A minibinder for GTP cyclohydrolase 1

A phenylalanine on a helix of the target, GTP cyclohydrolase 1 from Pseudomonadota, lies among other aromatic residues, with loops nearby. A 75-residue minibinder meets this site mainly with its first two helices. Every structure and every effect on binding described here comes from computation rather than experiment.

Target sequence: MKTPKRVVDAYKEFFEGYSQNPDEILSKTFEEVEGYDEMVLIKNIRLESHCEHHIVPILGIAHVAYMPNKRVVGISKLARLVDVYAKRLQIQETLTSQIAETIQRVLDPLGVAVIIDASHQCMTTRGVHKPESSTVTKRMLGVFKDDAEIRSEFMQLIS

Starting binder sequence: GDEEEKELERALKELARILMRSGDEKKKQAVADAILKMKDDSEGMKKALRKIADKYPDVKKAIDKFIDAMDKYEQ

Folding the sequences together gives this model.
């Protein structure tokens, strides 16, 4: 047995996302649905990632939206983008920002909204178990930052 | 065996932990590219990792420990 299963499984969780190009995921299909101008939202994307300090699970939900300007991608591509970044060495705040910034960079939308709500099982001191907690991080760009009606609509749709 | 596999997993996790603290995305990418070779080219992986260890002193110990664990597992 050349490669043990435990090590392959760990590699997939920590490093697999580095073998995939996030910008390429979003660029492959944007020519197929030009002109759509309503909010695009994919919600309740399950994610698993790992905390920076003790490599313990970060388990949660991502909600990802953008307001198209001229480019639209298939809905599954947003979920794949989340997965690519989650399968890297992550901090929840960084994960949230990377997803939003990639969408902004590749699609040039009128705005982007990303919310991640996740529990962390890290934050331990040696010999002391800490209660599990939930952390919400968000990144709002463009119309989601500047227009309260658009932001409110987004928040209602994910509730 | 199982003990060598567990030790190799621990060494990988420790390397991952140190990489996270550095915040250097180029370093993370380089280590990931090297470890991707593990399945099909273990010796190529080790060679690439040693070059990274020579370039980045802060990850050298963790890389050397991972290579040592891989050598023991392969025996």
């Amino acid at each position: 047995m050349k490669t043990p299963k435990r090590v392959v499984d760990a590699y997939k969780e920590f490093f697999e996302g580095y073998s995939q190009n996030p910008d390429e995921i979003l660029s492959k299909t944007f020519e197929e649905v030009e002109g759509y101008d309503e909010m695009v939202l994919i919600k309740n994307i399950r994610l698993e990632s790992h905390c920076e300090h003790h490599i313990v699970p970060i388990l949660g939900i991502a909600h990802v939206a953008y307001m198209p300007n001229k480019r639209v991608v298939g809905i599954s591509k947003l979920a794949r983008l989340v997965d690519v970044y989650a399968k890297r060495l992550q901090i929840q705040e960084t994960l949230t920002s990377q997803i939003a910034e990639t969408i902004q960079r590749v699609l040039d939308p009128l705005g982007v909204a990303v919310i991640i709500d996740a529990s962390h099982q890290c934050m331990t001191t040696r010999g002391v178990h800490k209660p599990e907690s939930s952390t919400v991080t968000k990144r709002m760009l463009g119309v989601f930052k500047d227009d309260a009606e658009i932001r409110s609509e987004f928040m209602q749709l994910i509730s | 065996g199982d003990e060598e596999e567990k030790e190799l997993e621990r060494a990988l996790k420790e390397l991952a932990r140190i990489l996270m603290r550095s915040g250097d995305e180029k370093k993370k990418q380089a280590v990931a590219d090297a470890i991707l070779k593990m399945k099909d080219d273990s010796e190529g992986m080790k060679k690439a990792l040693r070059k990274i260890a020579d370039k980045y002193p802060d990850v050298k110990k963790a890389i050397d420990k991972f290579i040592d664990a891989m050598d023991k597992y392969e025996q």

All mutations are in the binder. Each variant is made from, and compared with, the best design so far, called the baseline.

Could mutating arginine 17 to leucine, alanine 32 to methionine and tyrosine 73 to phenylalanine weaken the interaction? Arg17 in helix 1 touches target Ile55, Ala32 in helix 2 target Phe15 and Tyr18, and Tyr73 in helix 4 target Pro4. Yes, weaker binding is predicted. All three keep their partners and Leu17 adds target His53, but binder Glu5 loses its salt bridge to target Arg6, which may contribute.

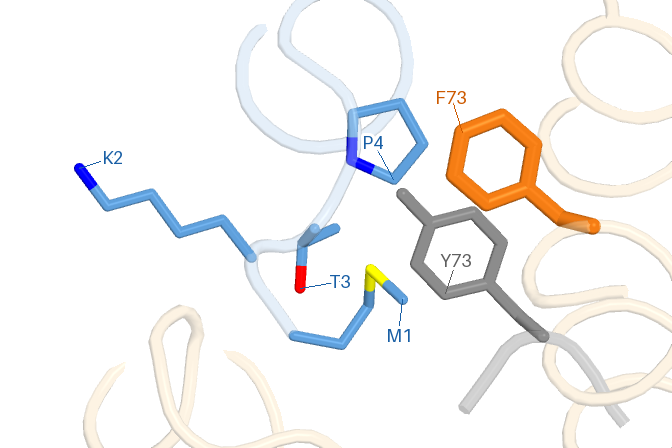
Tyrosine 73 (gray) to phenylalanine (orange), with target Met1 through Pro4 in blue. Dashes in these pictures mark polar contacts in a single prediction; the discussion ignores those that don't recur across predictions.

Gain, loss or no change from lysine 28 to isoleucine? This helix 2 lysine lies against target Tyr18 and Leu89. A loss is predicted. Ile28 keeps only the tyrosine contact, suggesting that a shorter, branched side chain cannot span both partners.

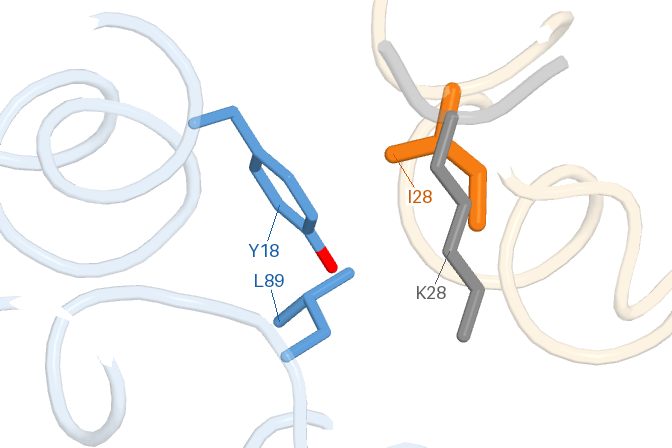
Lysine 28 to isoleucine, with target Tyr18 and Leu89.

Does valine 31 to leucine improve binding? This helix 2 valine only grazes target Phe15. No, a regression is predicted. Leu31 makes no lasting target contact, so its added bulk seems to buy nothing, though the contacts hardly explain the loss.

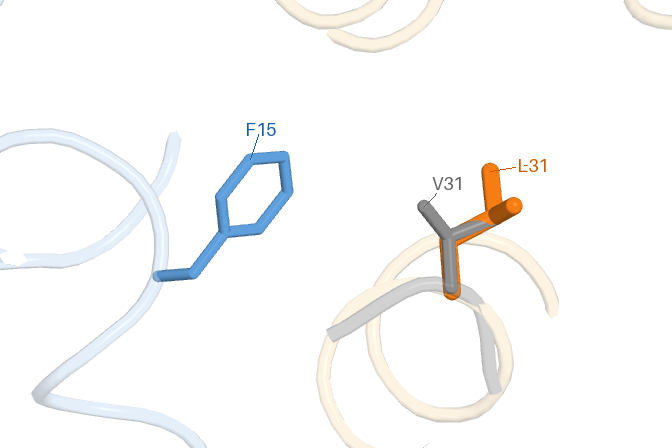
Valine 31 to leucine, with target Phe15.

Is changing leucine 8, leucine 36 and tyrosine 73 each to phenylalanine an improvement over the baseline? Leu8 in helix 1 touches target Pro4 and Val7, Leu36 in helix 2 target Tyr11 and Ser19, and Tyr73 target Pro4. No, it is predicted to be on par. Phe8 adds target Thr3, Phe36 switches to target Glu16 and Phe73 keeps its partner, while binder Met38 loses its contacts. The gains and losses may cancel.

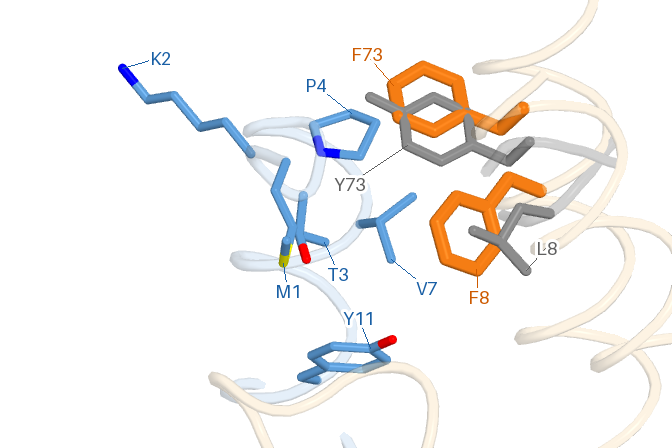
Tyrosine 73 and leucine 8 to phenylalanine, with target Thr3, Pro4 and Val7.

Would arginine 17 to tryptophan, methionine 20 to asparagine and tyrosine 73 to phenylalanine hurt how this binder sticks? Arg17 meets target Ile55, Met20 in helix 1 target Glu52, Leu89 and Gln90, and Tyr73 target Pro4. Yes, they are predicted to hurt. Phe73 holds its contact, but Trp17 and Asn20 only skim the target's loops. A short polar amide probably replaces methionine's packing poorly.

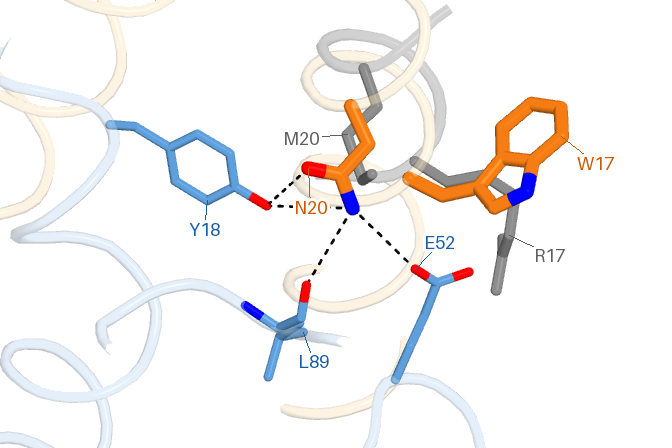
Methionine 20 to asparagine and arginine 17 to tryptophan, with target Tyr18, Glu52 and Leu89 and the old binder overlaid on the new pose.

What is the likely effect of alanine 16 to phenylalanine, alanine 32 to methionine and tyrosine 73 to leucine? Ala16 in helix 1 touches target Phe14, Ala32 target Phe15 and Tyr18, and Tyr73 target Pro4. A large loss in binding is predicted. The binder cannot be placed reliably, so its contacts are unknown. Enlarging both alanines may crowd the aromatic patch.

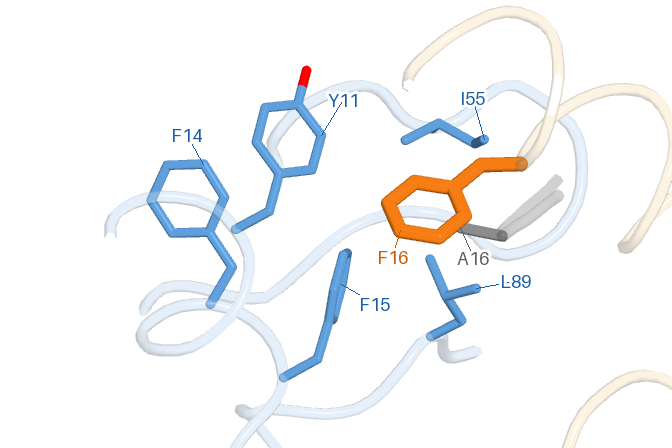
Alanine 16 to phenylalanine, with target Phe14, Phe15, Ile55 and Leu89.

Could leucine 19 to phenylalanine, isoleucine 35 to leucine and tyrosine 73 to alanine weaken the interaction? Leu19 in helix 1 contacts target Phe15 and Leu89, Ile35 in helix 2 target Tyr11 and Phe15, and Tyr73 target Pro4. Yes, it is expected to weaken. Leu35 keeps both partners, but Phe19 loses target Leu89 and Ala73 merely brushes target Met1. Thinner packing at either spot could be responsible.

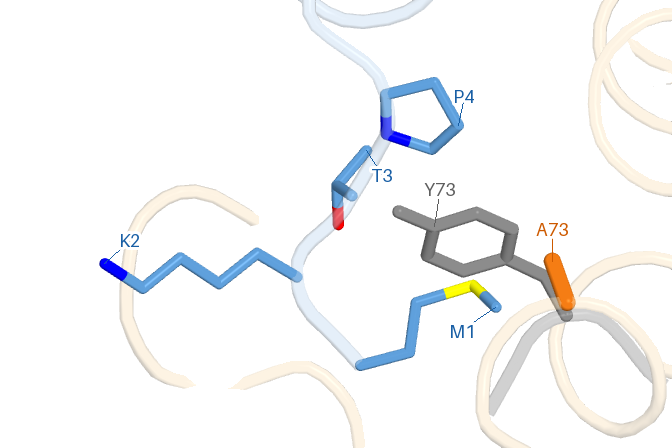
Tyrosine 73 to alanine, with target Met1 through Pro4.

Gain, loss or no change from methionine 38 to asparagine? This loop methionine rests on target Thr3 and Val7. Essentially no change is predicted, and the baseline stays. Asn38 has no stable partner, but binder Met45 and Phe66 now reach target Tyr11, perhaps compensating.

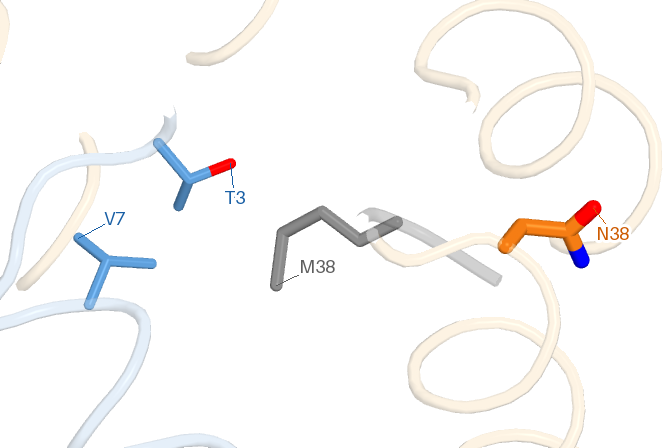
Methionine 38 to asparagine, with target Thr3 and Val7.

Do methionine 20 to aspartate, leucine 36 to tyrosine and methionine 38 to valine improve binding? Met20 touches target Glu52, Leu89 and Gln90, Leu36 target Tyr11 and Ser19, and Met38 target Thr3 and Val7. No, a large regression is predicted. The binder shifts, leaving Asp20 on target Tyr18, Tyr36 on target Lys12 and Val38 without a regular partner. Repulsion between the aspartate and target Glu52 is one possible cause.

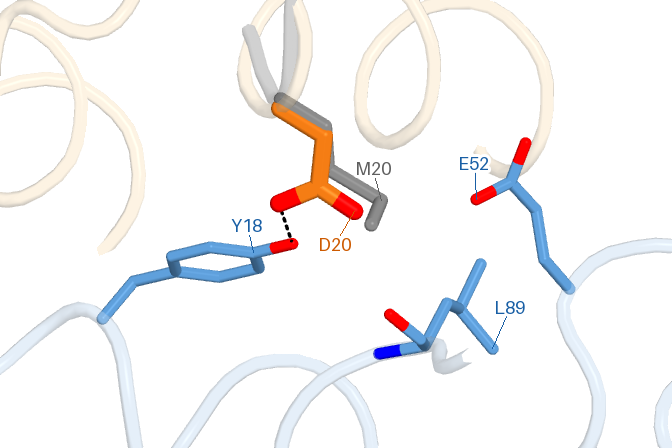
Methionine 20 to aspartate, with target Tyr18, Glu52 and Leu89 and the old binder overlaid on the new pose.

Is the variant with glutamine 29 to glycine, lysine 39 to aspartate and tyrosine 73 to leucine an improvement over the baseline? Gln29 in helix 2 hydrogen-bonds to the backbone of target Tyr18, loop residue Lys39 grazes target Thr3, and Tyr73 touches target Pro4. No, it is a predicted step backward. Leu73 keeps its partner and Asp39 makes only glancing contacts. Glycine gives up the hydrogen bond and may also loosen the helix.

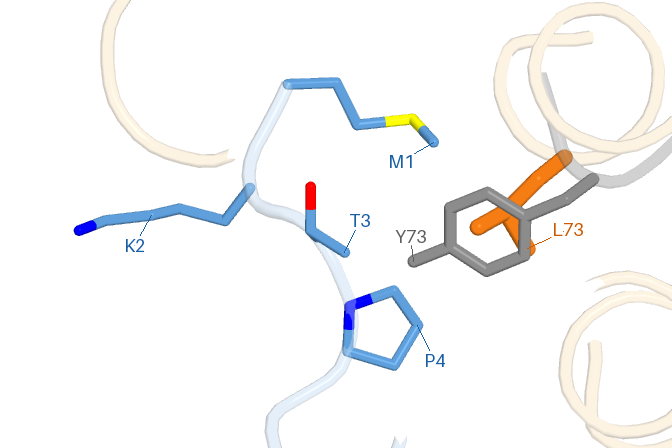
Tyrosine 73 to leucine, with target Met1 through Pro4.

Would glutamate 5 to tyrosine, alanine 16 to tryptophan and leucine 19 to phenylalanine hurt binding? Along helix 1, Glu5 touches target Pro4 and holds target Arg6 by a salt bridge and a backbone hydrogen bond. Ala16 meets target Phe14, and Leu19 target Phe15 and Leu89. Yes, they are predicted to hurt badly. No dependable arrangement emerges, though lost charge pairing and excess bulk are plausible causes.

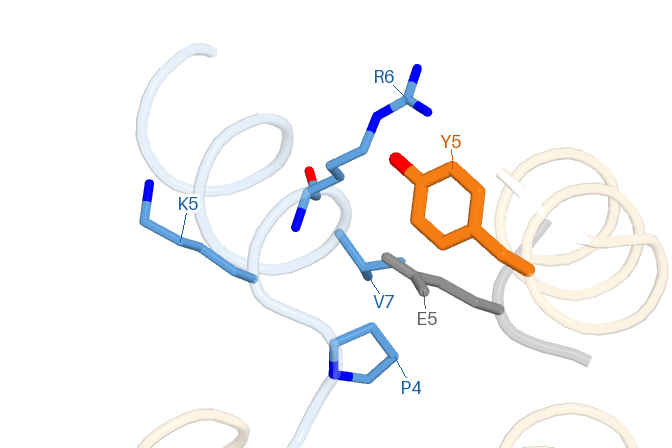
Glutamate 5 to tyrosine, with target Pro4 through Val7.

What is the likely effect of lysine 13 to glutamine, lysine 28 to arginine and alanine 32 to methionine? Lys13 in helix 1 lies on target Phe14, Lys28 on target Tyr18 and Leu89, and Ala32 on target Phe15 and Tyr18. A large loss is expected. The modelled complex is too uncertain to read. Every variant with Met32 fares poorly, hinting at limited room, but that mutation is never tested alone.

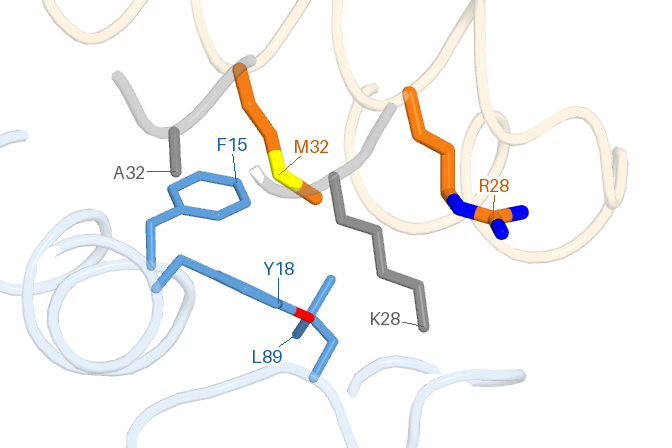
Alanine 32 to methionine and lysine 28 to arginine, with target Phe15, Tyr18 and Leu89.

Could alanine 16 to leucine, glutamine 29 to arginine and lysine 39 to tyrosine weaken the interaction? Ala16 touches target Phe14, Gln29 bonds to the backbone of target Tyr18, and Lys39 brushes target Thr3. Yes, much weaker binding is predicted. With no trustworthy placement, the cause is uncertain, though a bulky residue 16 is again a suspect.

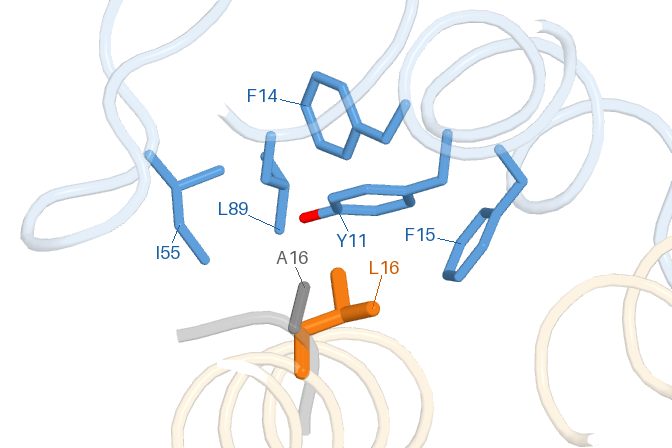
Alanine 16 to leucine, with target Phe14, Phe15, Ile55 and Leu89.

Gain, loss or no change from alanine 16 to valine, lysine 27 to alanine and lysine 39 to threonine? Ala16 touches target Phe14, Lys27 in helix 2 has no regular target partner, and Lys39 brushes target Thr3. A gain is predicted, and all three mutations enter the baseline. Val16 nestles among target Phe14, Phe15, Ile55 and Leu89. Thr39 makes a backbone hydrogen bond with target Thr3 and touches target Val8 and Tyr11, while Ala27 stays off the interface. Compact valine may fit where larger residues cannot, but the threonine could matter as much.

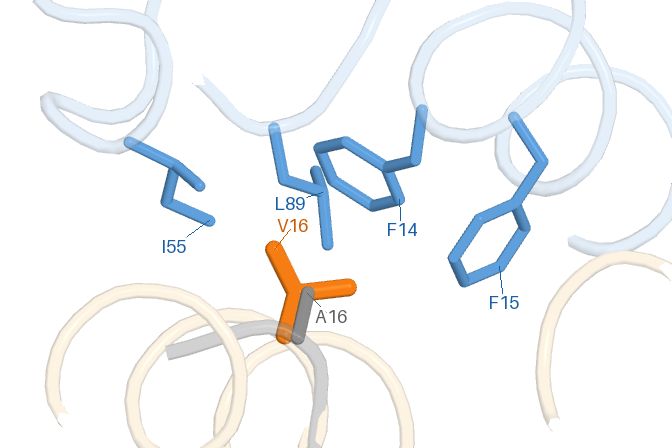
Alanine 16 to valine, with target Phe14, Phe15, Ile55 and Leu89.

Do arginine 17 to threonine, lysine 28 to isoleucine and isoleucine 35 to threonine improve binding? Arg17 now grazes target His53, Lys28 touches target Tyr18 and hydrogen-bonds to the backbone of target Leu89, and Ile35 meets target Tyr11 and Phe15. No, a large regression is predicted. The binder's position is unresolved. Ile28 is already unfavorable alone in the starting design, and polar Thr35 may suit the aromatic patch poorly.

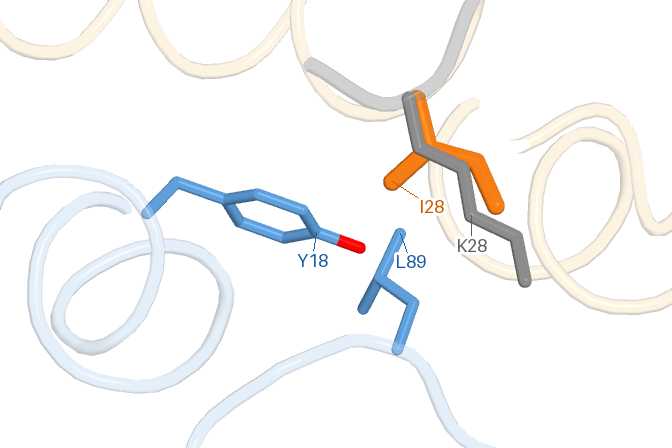
Lysine 28 to isoleucine, with target Tyr18 and Leu89 and the variant overlaid on the earlier design's pose.

Is the variant with valine 16 to alanine, isoleucine 18 to valine and methionine 20 to phenylalanine an improvement over the baseline? Val16 contacts target Phe14, Phe15, Ile55 and Leu89, Ile18 in helix 1 lies off the interface, and Met20 now touches target Ile55 and Leu89. Yes, an improvement is predicted, and this becomes the baseline. Ala16 retains target Phe15 and Leu89, Val18 stays uninvolved, and Phe20 meets target Glu52, Leu89 and Ile91. The ring may cover these loops better than methionine, though its effect is not isolated.

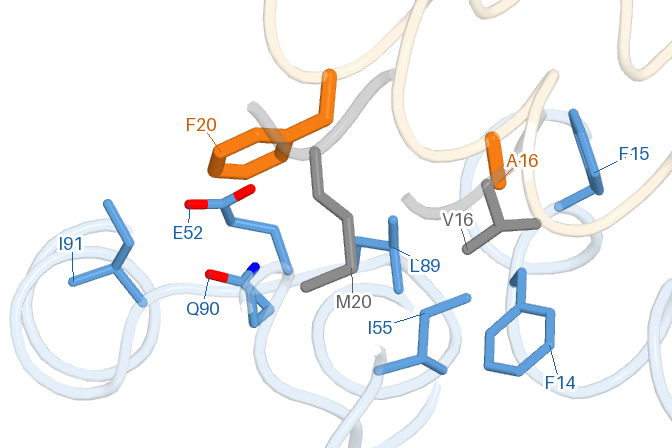
Methionine 20 to phenylalanine and valine 16 to alanine, with target Phe15, Glu52, Leu89 and Ile91.

Would methionine 38 to tryptophan hurt how this binder sticks? The loop methionine rests on target Thr3 and Val7. No, it is predicted to help, and the mutation is kept. Trp38 has no persistent target contact, but the binder shifts, bringing its Glu5 against target Val7, Leu8 against target Pro4 and Glu9 against target Tyr11. The benefit appears indirect, and the contacts do not explain the shift.

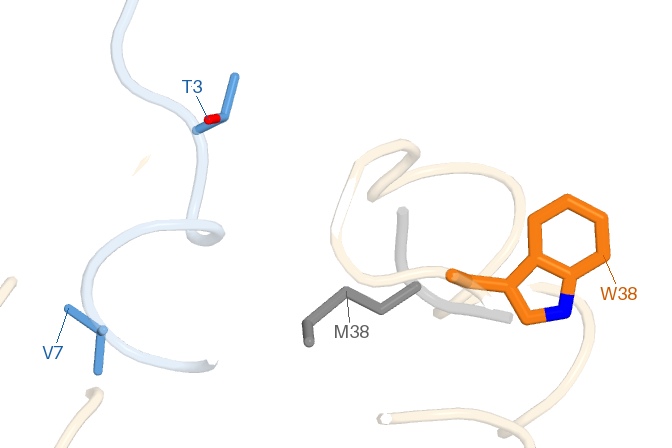
Methionine 38 to tryptophan, with target Thr3 and Val7.

This last variant is the best overall, with a confidently modelled interface and far better predicted binding than the start. It carries isoleucine 18 to valine, methionine 20 to phenylalanine, lysine 27 to alanine, methionine 38 to tryptophan and lysine 39 to threonine.

Final binder sequence: GDEEEKELERALKELARVLFRSGDEKAKQAVADAILKWTDDSEGMKKALRKIADKYPDVKKAIDKFIDAMDKYEQ

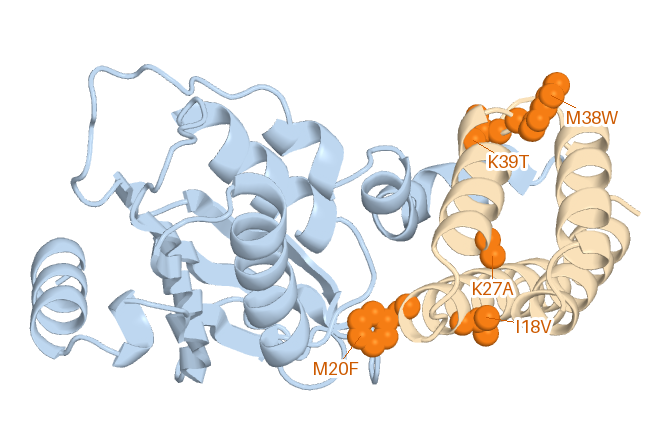
The final complex, with the target pale blue, the binder pale orange and side chains that differ from the start as orange spheres.

The predictions favor a nonpolar face around target Phe15, built from binder Leu12, Ala16, Leu19, Ala32 and Ile35, with position 16 kept as small as alanine or valine. Beside it they favor a large nonpolar residue 20, whose phenylalanine finally reaches target Glu52, Leu89, Gln90, Ile91 and Thr94. Binder Leu8 and Tyr73 cover target Pro4, and the long Lys28 lies on target Tyr18. Complementary charges complete the interface, with binder Asp2, Glu5, Arg21 and Asp40 pairing with target Lys2, Arg6, Glu52 and Lys5, respectively. In the binder's loop, tryptophan is favored at 38, apparently for how it positions the rest.

The predictions disfavor isoleucine at binder position 28 and leucine at 31, each tested alone. Less certainly, because the mutations come in groups, they argue against bulk at 16 or 32, phenylalanine at 19, and short polar or acidic side chains at 20.